User: The target is an HDOD domain-containing protein from Oxalobacteraceae.

Target sequence: MYDWLRRIFSDSAKGGATAVASRPRVAAMAAAASTTPVPAPARTAHFASDSVTSMQRDQVDFIFASWLFEAESHPDLFTNGSEDAILAALDGVVKSNESGAHLVRRMPGVIPQLLQSLRSGDFAGPELARKISSDLVLVAEVLRLANSVAYSTGKPITSIDHAILVLGQDGLRQLITSVAFKPIINLNSGSFTRMVAPRLWAQSERCALANRLLAVEEPVEPLEVFLAGLVQNVGLTVSLRVIDKLSDGRQPIGSPTFCNALASYGRTLAHNIGSEWHFPESVMTAIHEQGENKRSTNLSPVGKVLLMGNYLSKIELLSRHGVVDIDDPHMVDGLSDKEMACLHQLTEVEEREWVTISGGNSR

Starting binder sequence: MRLSSIRFRLFFLVYEAQRDGTLTREEARELADFIRENPLDDPSSAEKVVEKVRRLSKKKDPTELIRAIREAFR

Predicted starting complex, target first:
């Protein structure tokens, strides 16, 4: 069973995915930092309430999955034979001792250098500009995004050095990370993948932005929460490839039971792939813990941000496509002022900007 | 064709009711078919769905499901 998955993805580049011989996490210092306590809810109720309920989150997840797989017109609650075969194949991948990283596009070489720069606590804008400038595709994508309405200053940005001045160091880090991970998530091969991948990337980008906005005054590194939003869906790209290989187009894909199982396998794969690629432990922990029926007080700081970022990004994306109303009380009742402000800021990004960021053709 | 937001919420409730055991698989399928086959896009339709639930649910108390269905139309 598993050998056929390797044959399906034989043209997948494994360079960046396996070549991360970067320094281990901050070694001796990280050992001390690994003892950072997660505070118990000693002064509050034993069950700390989230801004939104589990029911609200499950409802949004259900609706999002239905929209993502184009199953909204006639959702079948139960898996069919094709869905069962796909889930069995994914179960085989998850239970293997392999991370599945070789089943996705290789990680771009700039990402290990960016992650190393974050761990050292320093990077100089000119040095990063030189590393970006050695990749003409990366340069073109960074300049395109820097000139989008979301970042516009009214004059064209024509160089990476100018982009650093306009966006600042953190803004440029976010753009580089988005550009680097876009071709990993936003796949354009395979019939089913071409339908779903752009939507998956659109949610990843919105989640990453939401995480950044929510991170203000939180005990988290802004780029780590941003990265968590972008990479959490990398495991689902393995699933999309499996669907394209095993689906003959005769049976529909997207039953609620299938989508729930798919999300669980996707999270496990994303965690395993990210560990292979040496992503920060905080990011890997946050992704892993999303699938647990845990209270928000039991989640890591990055995990709390990611949980709410997923909720808000899905609502905005669904609203933008006319699936839900942005002000639906079933979804937005209970949100804090900060969370409502985040949701509204997501709506203010123009559709052409998201399409440009997603790397798809503008409609 | 797209479902109304009410239909999305009703399909979610059917799925949850099956998962928590309020409805059997067969009962959940029958309720889902009813939702697909009927124009349930306005508040007056809530009681049609509630009546269907009462006729289907034989082993577990459907009170919470019925409350959620009425709320979905609001």
């Amino acid at each position: 069973m598993y050998d056929w998955l390797r044959r399906i993805f034989s043209d997948s580049a494994k360079g960046g995915a396996t070549a991360v011989a970067s320094r281990p996490r901050v070694a001796a210092m990280a050992a001390a930092a690994s003892t950072t306590p997660v505070p118990a809810p000693a002064r509050t109720a034993h069950f700390a309430s989230d801004s939104v309920t589990s029911m609200q989150r499950d409802q949004v997840d259900f609706i999002f999955a239905s929209w993502l797989f184009e199953a909204e017109s006639h959702p079948d609650l139960f898996t069919n034979g094709s869905e069962d075969a796909i889930l069995a194949a994914l179960d085989g991948v998850v239970k293997s001792n392999e991370s599945g990283a070789h089943l996705v596009r290789r990680m771009p070489g700039v990402i290990p250098q960016l992650l190393q720069s974050l761990r050292s606590g320093d990077f100089a804008g000119p040095e990063l500009a030189r590393k970006i400038s050695s990749d003409l595709v990366l340069v073109a994508e960074v300049l395109r995004l820097a000139n989008s309405v979301a970042y516009s200053t009214g004059k064209p940005i024509t160089s990476i050095d100018h982009a650093i001045l306009v966006l600042g160091q953190d803004g440029l880090r976010q753009l580089i990370t988005s550009v680097a991970f876009k071709p990993i998530i936003n796949l354009n091969s395979g019939s089913f993948t071409r339908m779903v991948a752009p939507r998956l990337w659109a949610q990843s980008e919105r989640c990453a932005l939401a995480n950044r906005l929510l991170a203000v005054e939180e005990p988290v590194e802004p780029l780590e929460v941003f990265l968590a939003g972008l990479v959490q869906n990398v495991g689902l790209t393995v699933s999309l490839r499996v669907i394209d290989k095993l689906s003959d187009g005769r049976q529909p894909i997207g039953s609620p039971t299938f989508c729930n199982a798919l999300a669980s396998y996707g999270r496990t794969l994303a965690h395993n792939i990210g560990s292979e690629w040496h992503f920060p432990e905080s990011v890997m922990t946050a992704i892993h813990e999303q699938g647990e029926n845990k209270r928000s007080t039991n989640l890591s700081p990055v995990g709390k941000v990611l949980l709410m970022g997923n909720y808000l990004s899905k609502i905005e994306l669904l609203s933008r496509h006319g699936v839900v109303d942005i002000d639906d009380p079933h979804m937005v009742d209970g949100l804090s002022d900060k969370e409502m402000a985040c949701l509204h800021q997501l709506t203010e990004v123009e559709e052409r900007e998201w399409v440009t960021i997603s790397g798809g053709n503008s409609r | 064709m797209r479902l109304s937001s009410i239909r999305f919420r009703l399909f979610f409730l059917v799925y949850e009711a099956q998962r928590d055991g309020t409805l059997t698989r067969e009962e959940a399928r029958e309720l889902a078919d009813f939702i697909r086959e009927n124009p349930l896009d306005d508040p007056s339709s809530a009681e049609k769905v509630v009546e269907k639930v009462r006729r289907l649910s034989k082993k577990k108390d459907p009170t919470e499901l019925i409350r959620a269905i009425r709320e979905a139309f609001r």

Advisor: All structures and binding effects discussed here are computed, and none is measured.

User: Are the binder swaps Arg9Asn and Phe12Lys deleterious to binding?

Advisor: Yes, they are predicted to be strongly deleterious. In the binder's first helix, Arg9 forms a salt bridge with target Asp328, while Phe12 rests against target Met55, Asp58, Gln59 and Phe62. The swaps remove both that positive charge and the aromatic ring, and the variant has no reliable docked position.

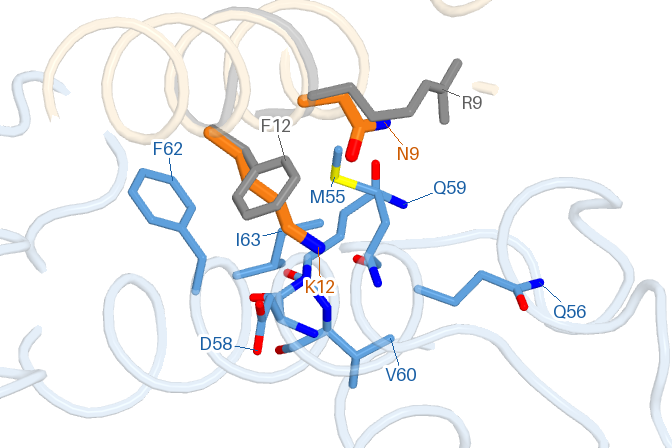
Phe12Lys and Arg9Asn are overlaid on the parent's pose near target Met55, Gln59 and Phe62, with old side chains gray, new ones orange and target residues blue. Throughout, dashed lines are the polar contacts of just the one model drawn; a bond that most other predictions lack is treated as absent in the text.

User: If we introduce Phe12Leu, Tyr15Phe and Arg29Gly, should we expect improvement?

Advisor: No, expect a steep decline. Besides losing the Phe12 ring, the binder gives up the Tyr15 hydroxyl that bonds to target Asn260 and the second-helix side chain that meets target Phe78. Its placement becomes uncertain, so the causes cannot be separated.

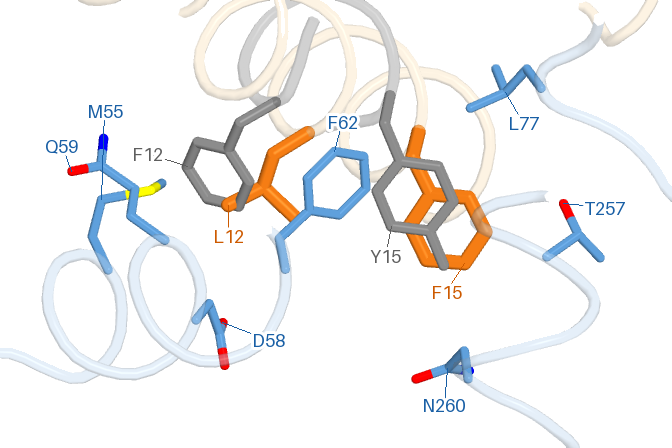
Tyr15Phe and Phe12Leu appear with target Met55, Phe62 and Asn260.

User: True or false: relative to the parent sequence, Phe12Met with Arg25Phe would favor binding.

Advisor: False; the pair is predicted to disfavor it heavily. Binder Arg25 originally leans on target Phe78, but no dependable pose emerges after the swaps. Methionine is hydrophobic, yet may be a poor substitute for the broad, rigid face of Phe12.

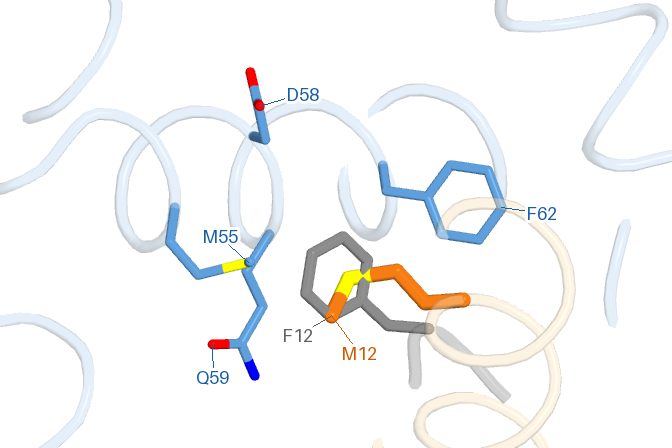
Phe12Met is shown among target Met55, Asp58, Gln59 and Phe62.

User: Would you expect Gln18His and Glu71Tyr to help the binder engage the target?

Advisor: Yes, they should help, and both enter the parent sequence. His18 keeps glutamine's contact with target Phe78. In the fourth helix, Tyr71 retains the backbone hydrogen bond to target His330 and now also lies against that residue, plausibly a benefit of its ring. The pose shifts too, bringing binder Arg2 against target Gly322, Val324 and Asp325, so neither swap earns sole credit.

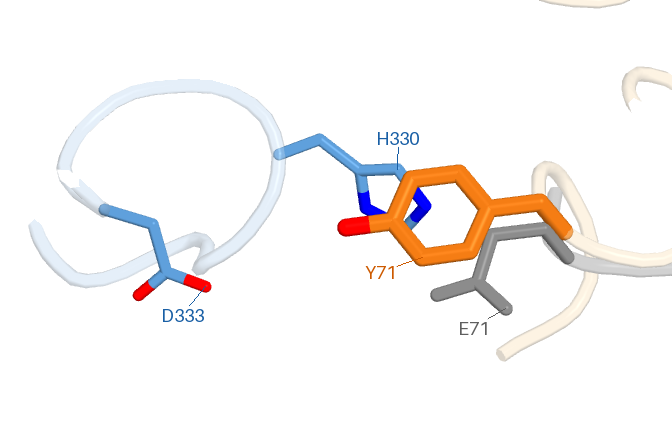
Glu71Tyr is shown beside target His330 and Asp333.

User: Is Phe11Leu with Phe12Arg deleterious?

Advisor: Yes, severely so in the predictions. Binder Leu11 still meets target Phe62, but Arg12 loses target Met55 and forms no salt bridge with nearby Asp58. A charged side chain probably suits this partly hydrophobic patch poorly.

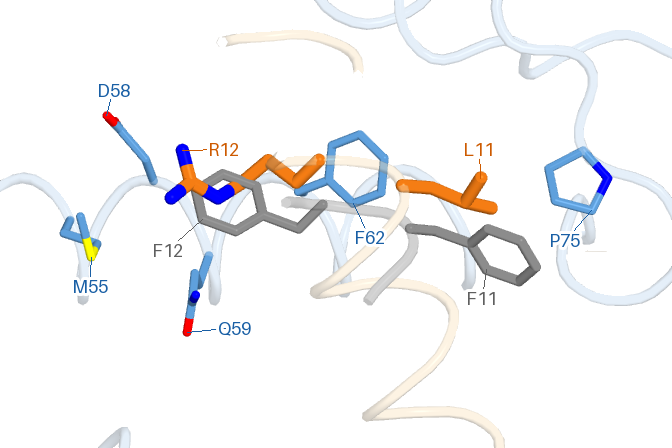
Phe12Arg and Phe11Leu appear with target Met55, Asp58 and Phe62.

User: Should we expect improvement from Phe11Ala, Tyr15Gly and Tyr71Arg?

Advisor: No, expect a large decline. Binder Ala11 still reaches target Phe62, but Gly15 gives up target Phe62, Pro256 and Thr257 and only grazes Leu77. Glycine also tends to destabilize helices. Binder Arg71 keeps just the backbone bond to target His330, so two sites lose coverage together.

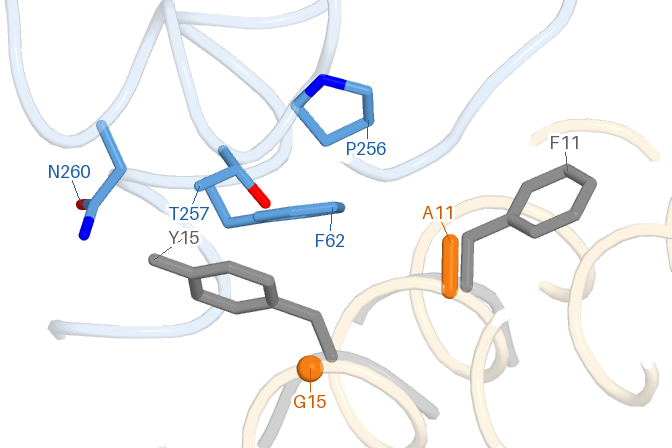
Tyr15Gly and Phe11Ala appear with target Phe62, Pro256 and Thr257.

User: True or false: Ser5Asp, Phe8Trp, Tyr15Asn and Ala72Val would favor binding.

Advisor: False; predicted binding is much poorer. Binder Ser5 trades a hydrogen bond to the backbone of target Val323 for a negative charge near target Asp328, which likely repels it. Asn15 retains only target Phe62, Trp8 keeps the same neighbors as phenylalanine, and Val72 loses a faint contact with target His330. The pose also moves, loosening binder Arg2.

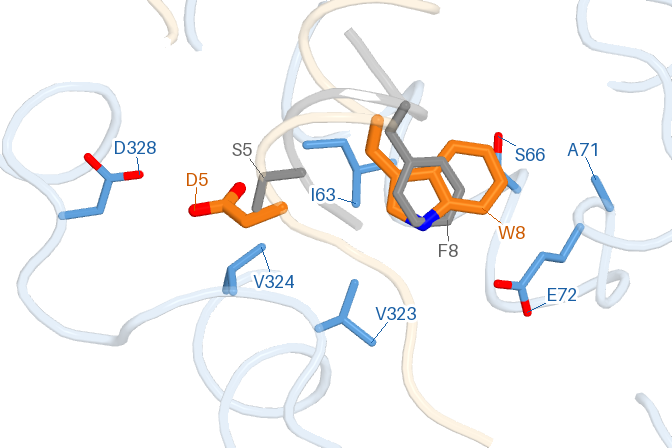
Phe8Trp and Ser5Asp appear with target Ile63, Val323 and Asp328.

User: Would Arg25Phe and Arg29Leu help engagement?

Advisor: No, they should hinder it greatly. Both new side chains still touch target Phe78, but the salt bridge from binder Arg29 to target Asp76 disappears. The binder also shifts, with Arg2 leaving target Gly322 and Val324. Making both positions hydrophobic seems no advantage here.

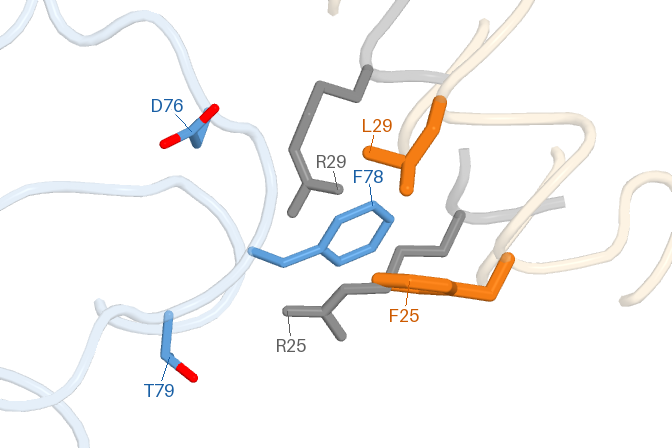
Arg29Leu and Arg25Phe are shown by target Asp76 and Phe78.

User: Are Phe12Leu and Arg74Met deleterious?

Advisor: Yes, the computed penalty is large. Binder residue 74 merely brushes target His330 either way, whereas Leu12 loses target Met55. Binder Phe8 also parts from target Val323. The likelier cause is position 12, where leucine may be too small to span the patch.

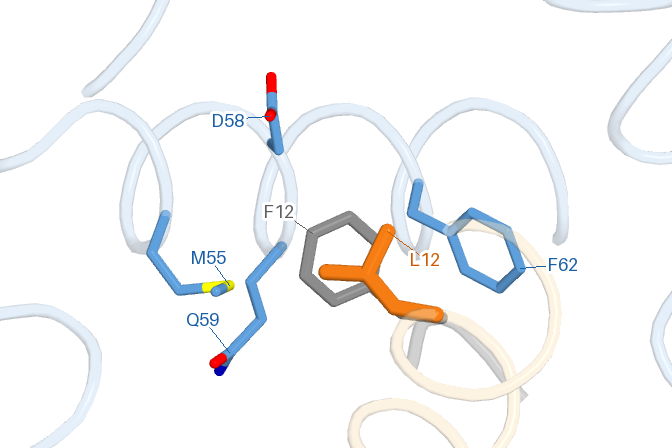
Phe12Leu is shown among target Met55, Asp58, Gln59 and Phe62.

User: If we introduce Ser4Asn, Phe11Val and Arg29Phe, should the binder improve?

Advisor: No, expect no meaningful change, and the parent sequence stays. Binder Asn4 gains contact with target Val324, while Val11 only skims target Phe62 and Leu77. Phe29 stays against target Phe78 without the Asp76 salt bridge. New contacts from binder Met1 and Leu3 may offset the losses, and neither that bridge nor the Phe11 ring appears indispensable.

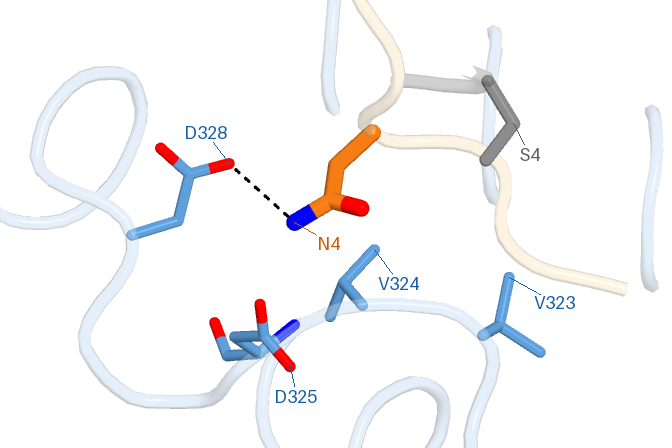
Ser4Asn appears near target Val323 and Val324, with the old binder overlaid on the new pose.

User: True or false: Arg2Glu, Phe11Tyr and Phe12Asp would favor binding.

Advisor: False; they are predicted to disfavor it sharply, leaving no trustworthy pose. Binder Arg2 pairs with target Asp325, so glutamate reverses a complementary charge. Asp12 would put another acid near target Asp58. Both could repel, and the effect of binder Tyr11 on the contact with target Phe62 is unresolved.

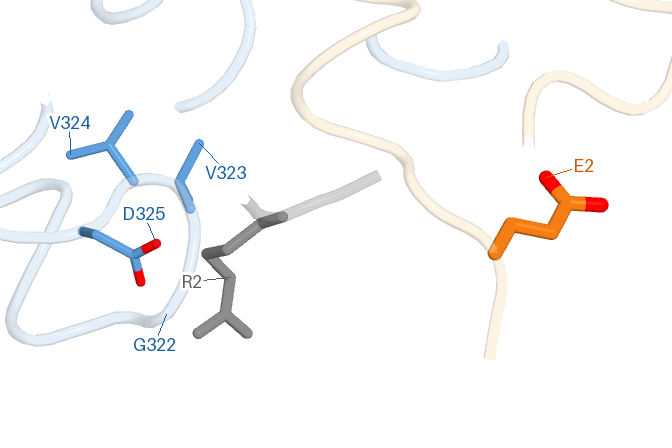
Arg2Glu is overlaid on the parent's pose beside target Gly322, Val324 and Asp325.

User: Would you expect Met1Ser, Phe12Lys and Arg74His to help?

Advisor: No, they should hinder engagement badly. In a shifted pose, binder Ser1 makes backbone hydrogen bonds with target Gly322 and Val323, and residue 74 remains peripheral. Lys12, however, loses target Met55 and Gln59, again suggesting that a flexible, charged chain cannot replace the ring.

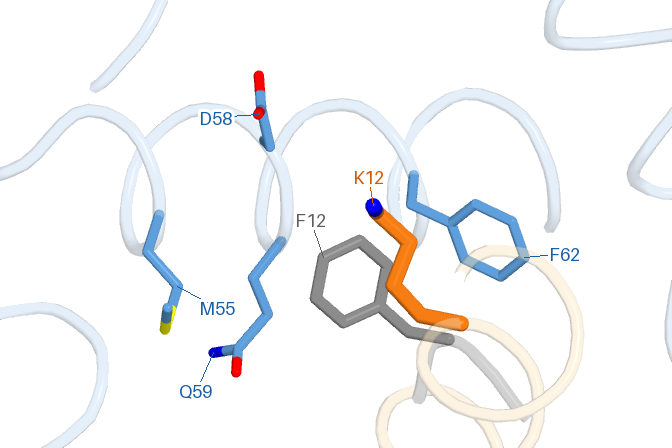
Phe12Lys is shown among target Met55, Asp58, Gln59 and Phe62.

User: Is the combination of Phe8Leu, Tyr15Leu, Arg25Gln and Arg74Gln deleterious?

Advisor: No; it is predicted to be advantageous, and all four join the parent sequence. Binder Leu15 keeps target Phe62 and Pro256, and exchanges Thr257 for Leu77 and Phe78. This hydrophobic cluster plausibly suits leucine, though the swap is not isolated. Binder Leu8 holds target Ile63, Ser66 and Glu72 but releases Val323. Gln25 stays against target Phe78, now joined by binder Ala28, and Gln74 remains marginal.

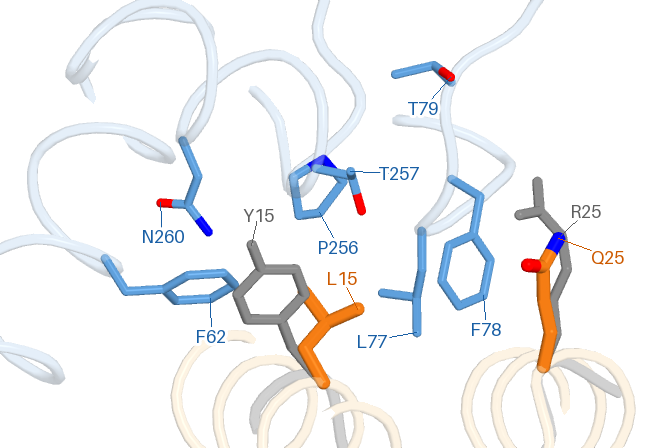
Tyr15Leu and Arg25Gln appear with target Phe62, Leu77, Phe78 and Pro256.

User: Should we expect improvement from Ser4Arg, Ser5Leu and Ala68Asn?

Advisor: Yes, improvement is expected, and all three are carried forward. Binder Arg4 gives up serine's hydrogen bond to the backbone of target Val323, but lies along that residue and forms a salt bridge with target Glu72. Leu5 moves from target Val323 to Val324, and Asn68 lightly touches target Met55. Binder Arg9 also gains a hydrogen bond to target His330. These polar links may outweigh Leu15 losing target Phe62 and Leu77.

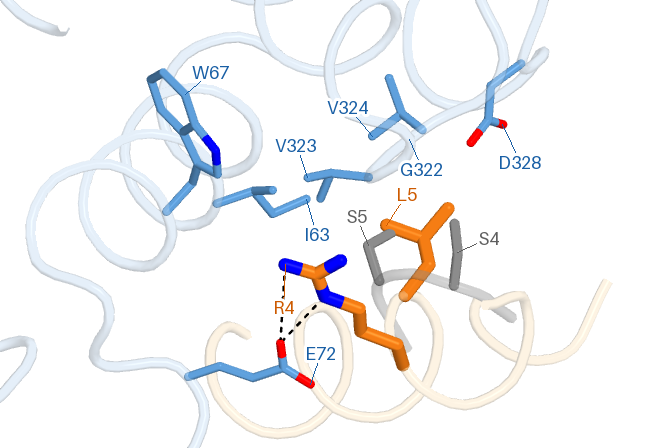
Ser4Arg and Ser5Leu appear with target Glu72, Val323 and Val324.

User: True or false: Leu5Phe with Arg29Gln would favor binding.

Advisor: False; the pair is predicted to disfavor it. Binder Phe5 extends beyond target Val324 to Ile63, Val323, Asp328 and Met331. Gln29 exchanges the salt bridge to target Asp76 and the Phe78 contact for hydrogen bonds to the backbone of Pro75 and Leu77. The contacts do not clearly explain the decline, since an earlier variant tolerates losing that bridge.

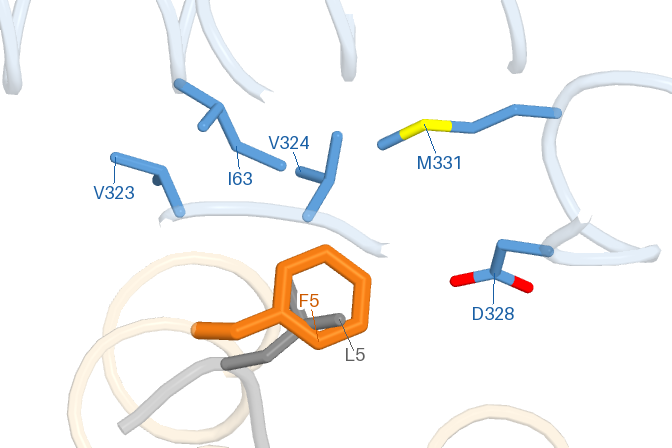
Leu5Phe is shown with target Ile63, Val323, Val324, Asp328 and Met331.

User: Would Arg4Ile, Gln25Leu, Ala28Asn and Ala72Gly help engagement?

Advisor: No, they should hinder it substantially. Binder Ile4 still touches target Glu72 but cannot form the salt bridge, and binder Arg9 loses its hydrogen bond to target His330. Leu25 and Asn28 remain against target Phe78, while Gly72 still grazes His330. The lost polar links are plausible causes, though glycine could also weaken the fourth helix.

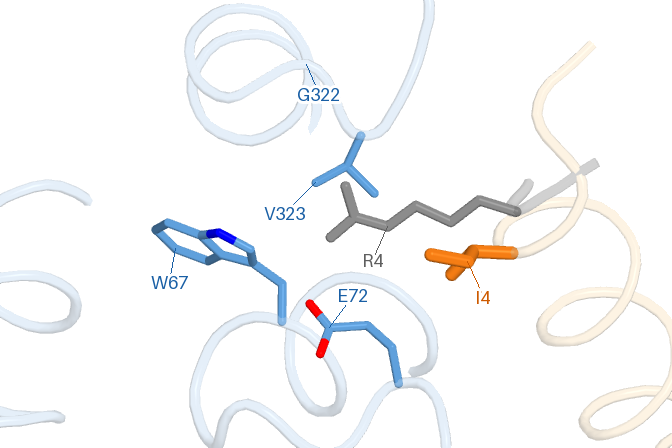
Arg4Ile is shown beside target Glu72 and Val323.

User: Which design is best overall, and what does this target want from a binder?

Advisor: The best carries Ser4Arg, Ser5Leu, Phe8Leu, Tyr15Leu, Gln18His, Arg25Gln, Ala68Asn, Glu71Tyr and Arg74Gln. It is predicted to bind far better than the start, with a confidently modelled interface.

Final binder sequence: MRLRLIRLRLFFLVLEAHRDGTLTQEEARELADFIRENPLDDPSSAEKVVEKVRRLSKKKDPTELIRNIRYAFQ

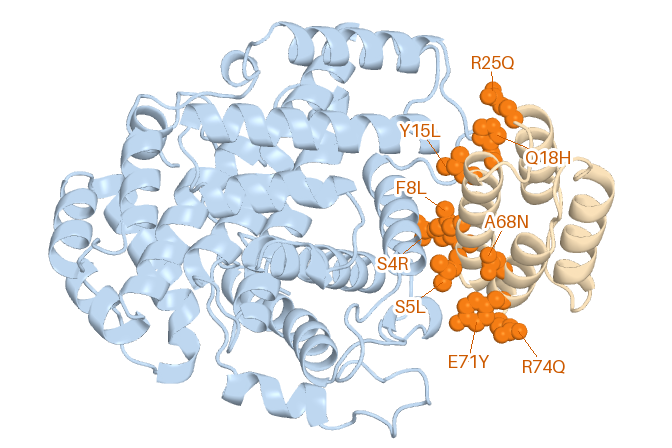
The final complex shows the target in pale blue and the binder in pale orange, with side chains that differ from the start as orange spheres.

The predictions most consistently favor keeping binder Phe12 against target Met55, Asp58, Gln59 and Phe62. Every variant replacing it fares far worse, although each carries other swaps. Around it, they favor hydrophobic side chains: binder Leu5 at target Val324, Leu8 at Ile63, Phe11 at Phe62 and Leu77, and Leu15 at Pro256. Binder Tyr71 adds a ring against target His330.

They also favor positive charges facing the target's acids, with binder Arg4 at Glu72, Arg9 at Asp328 and, less critically, Arg29 at Asp76. Target Phe78 is covered by binder His18, Gln25, Ala28 and Arg29.

The modelled outcomes argue against acids at binder positions 2, 5 and 12, glycine or asparagine at 15, and large hydrophobic residues at 25. Since swaps always come in groups, these preferences remain inferences.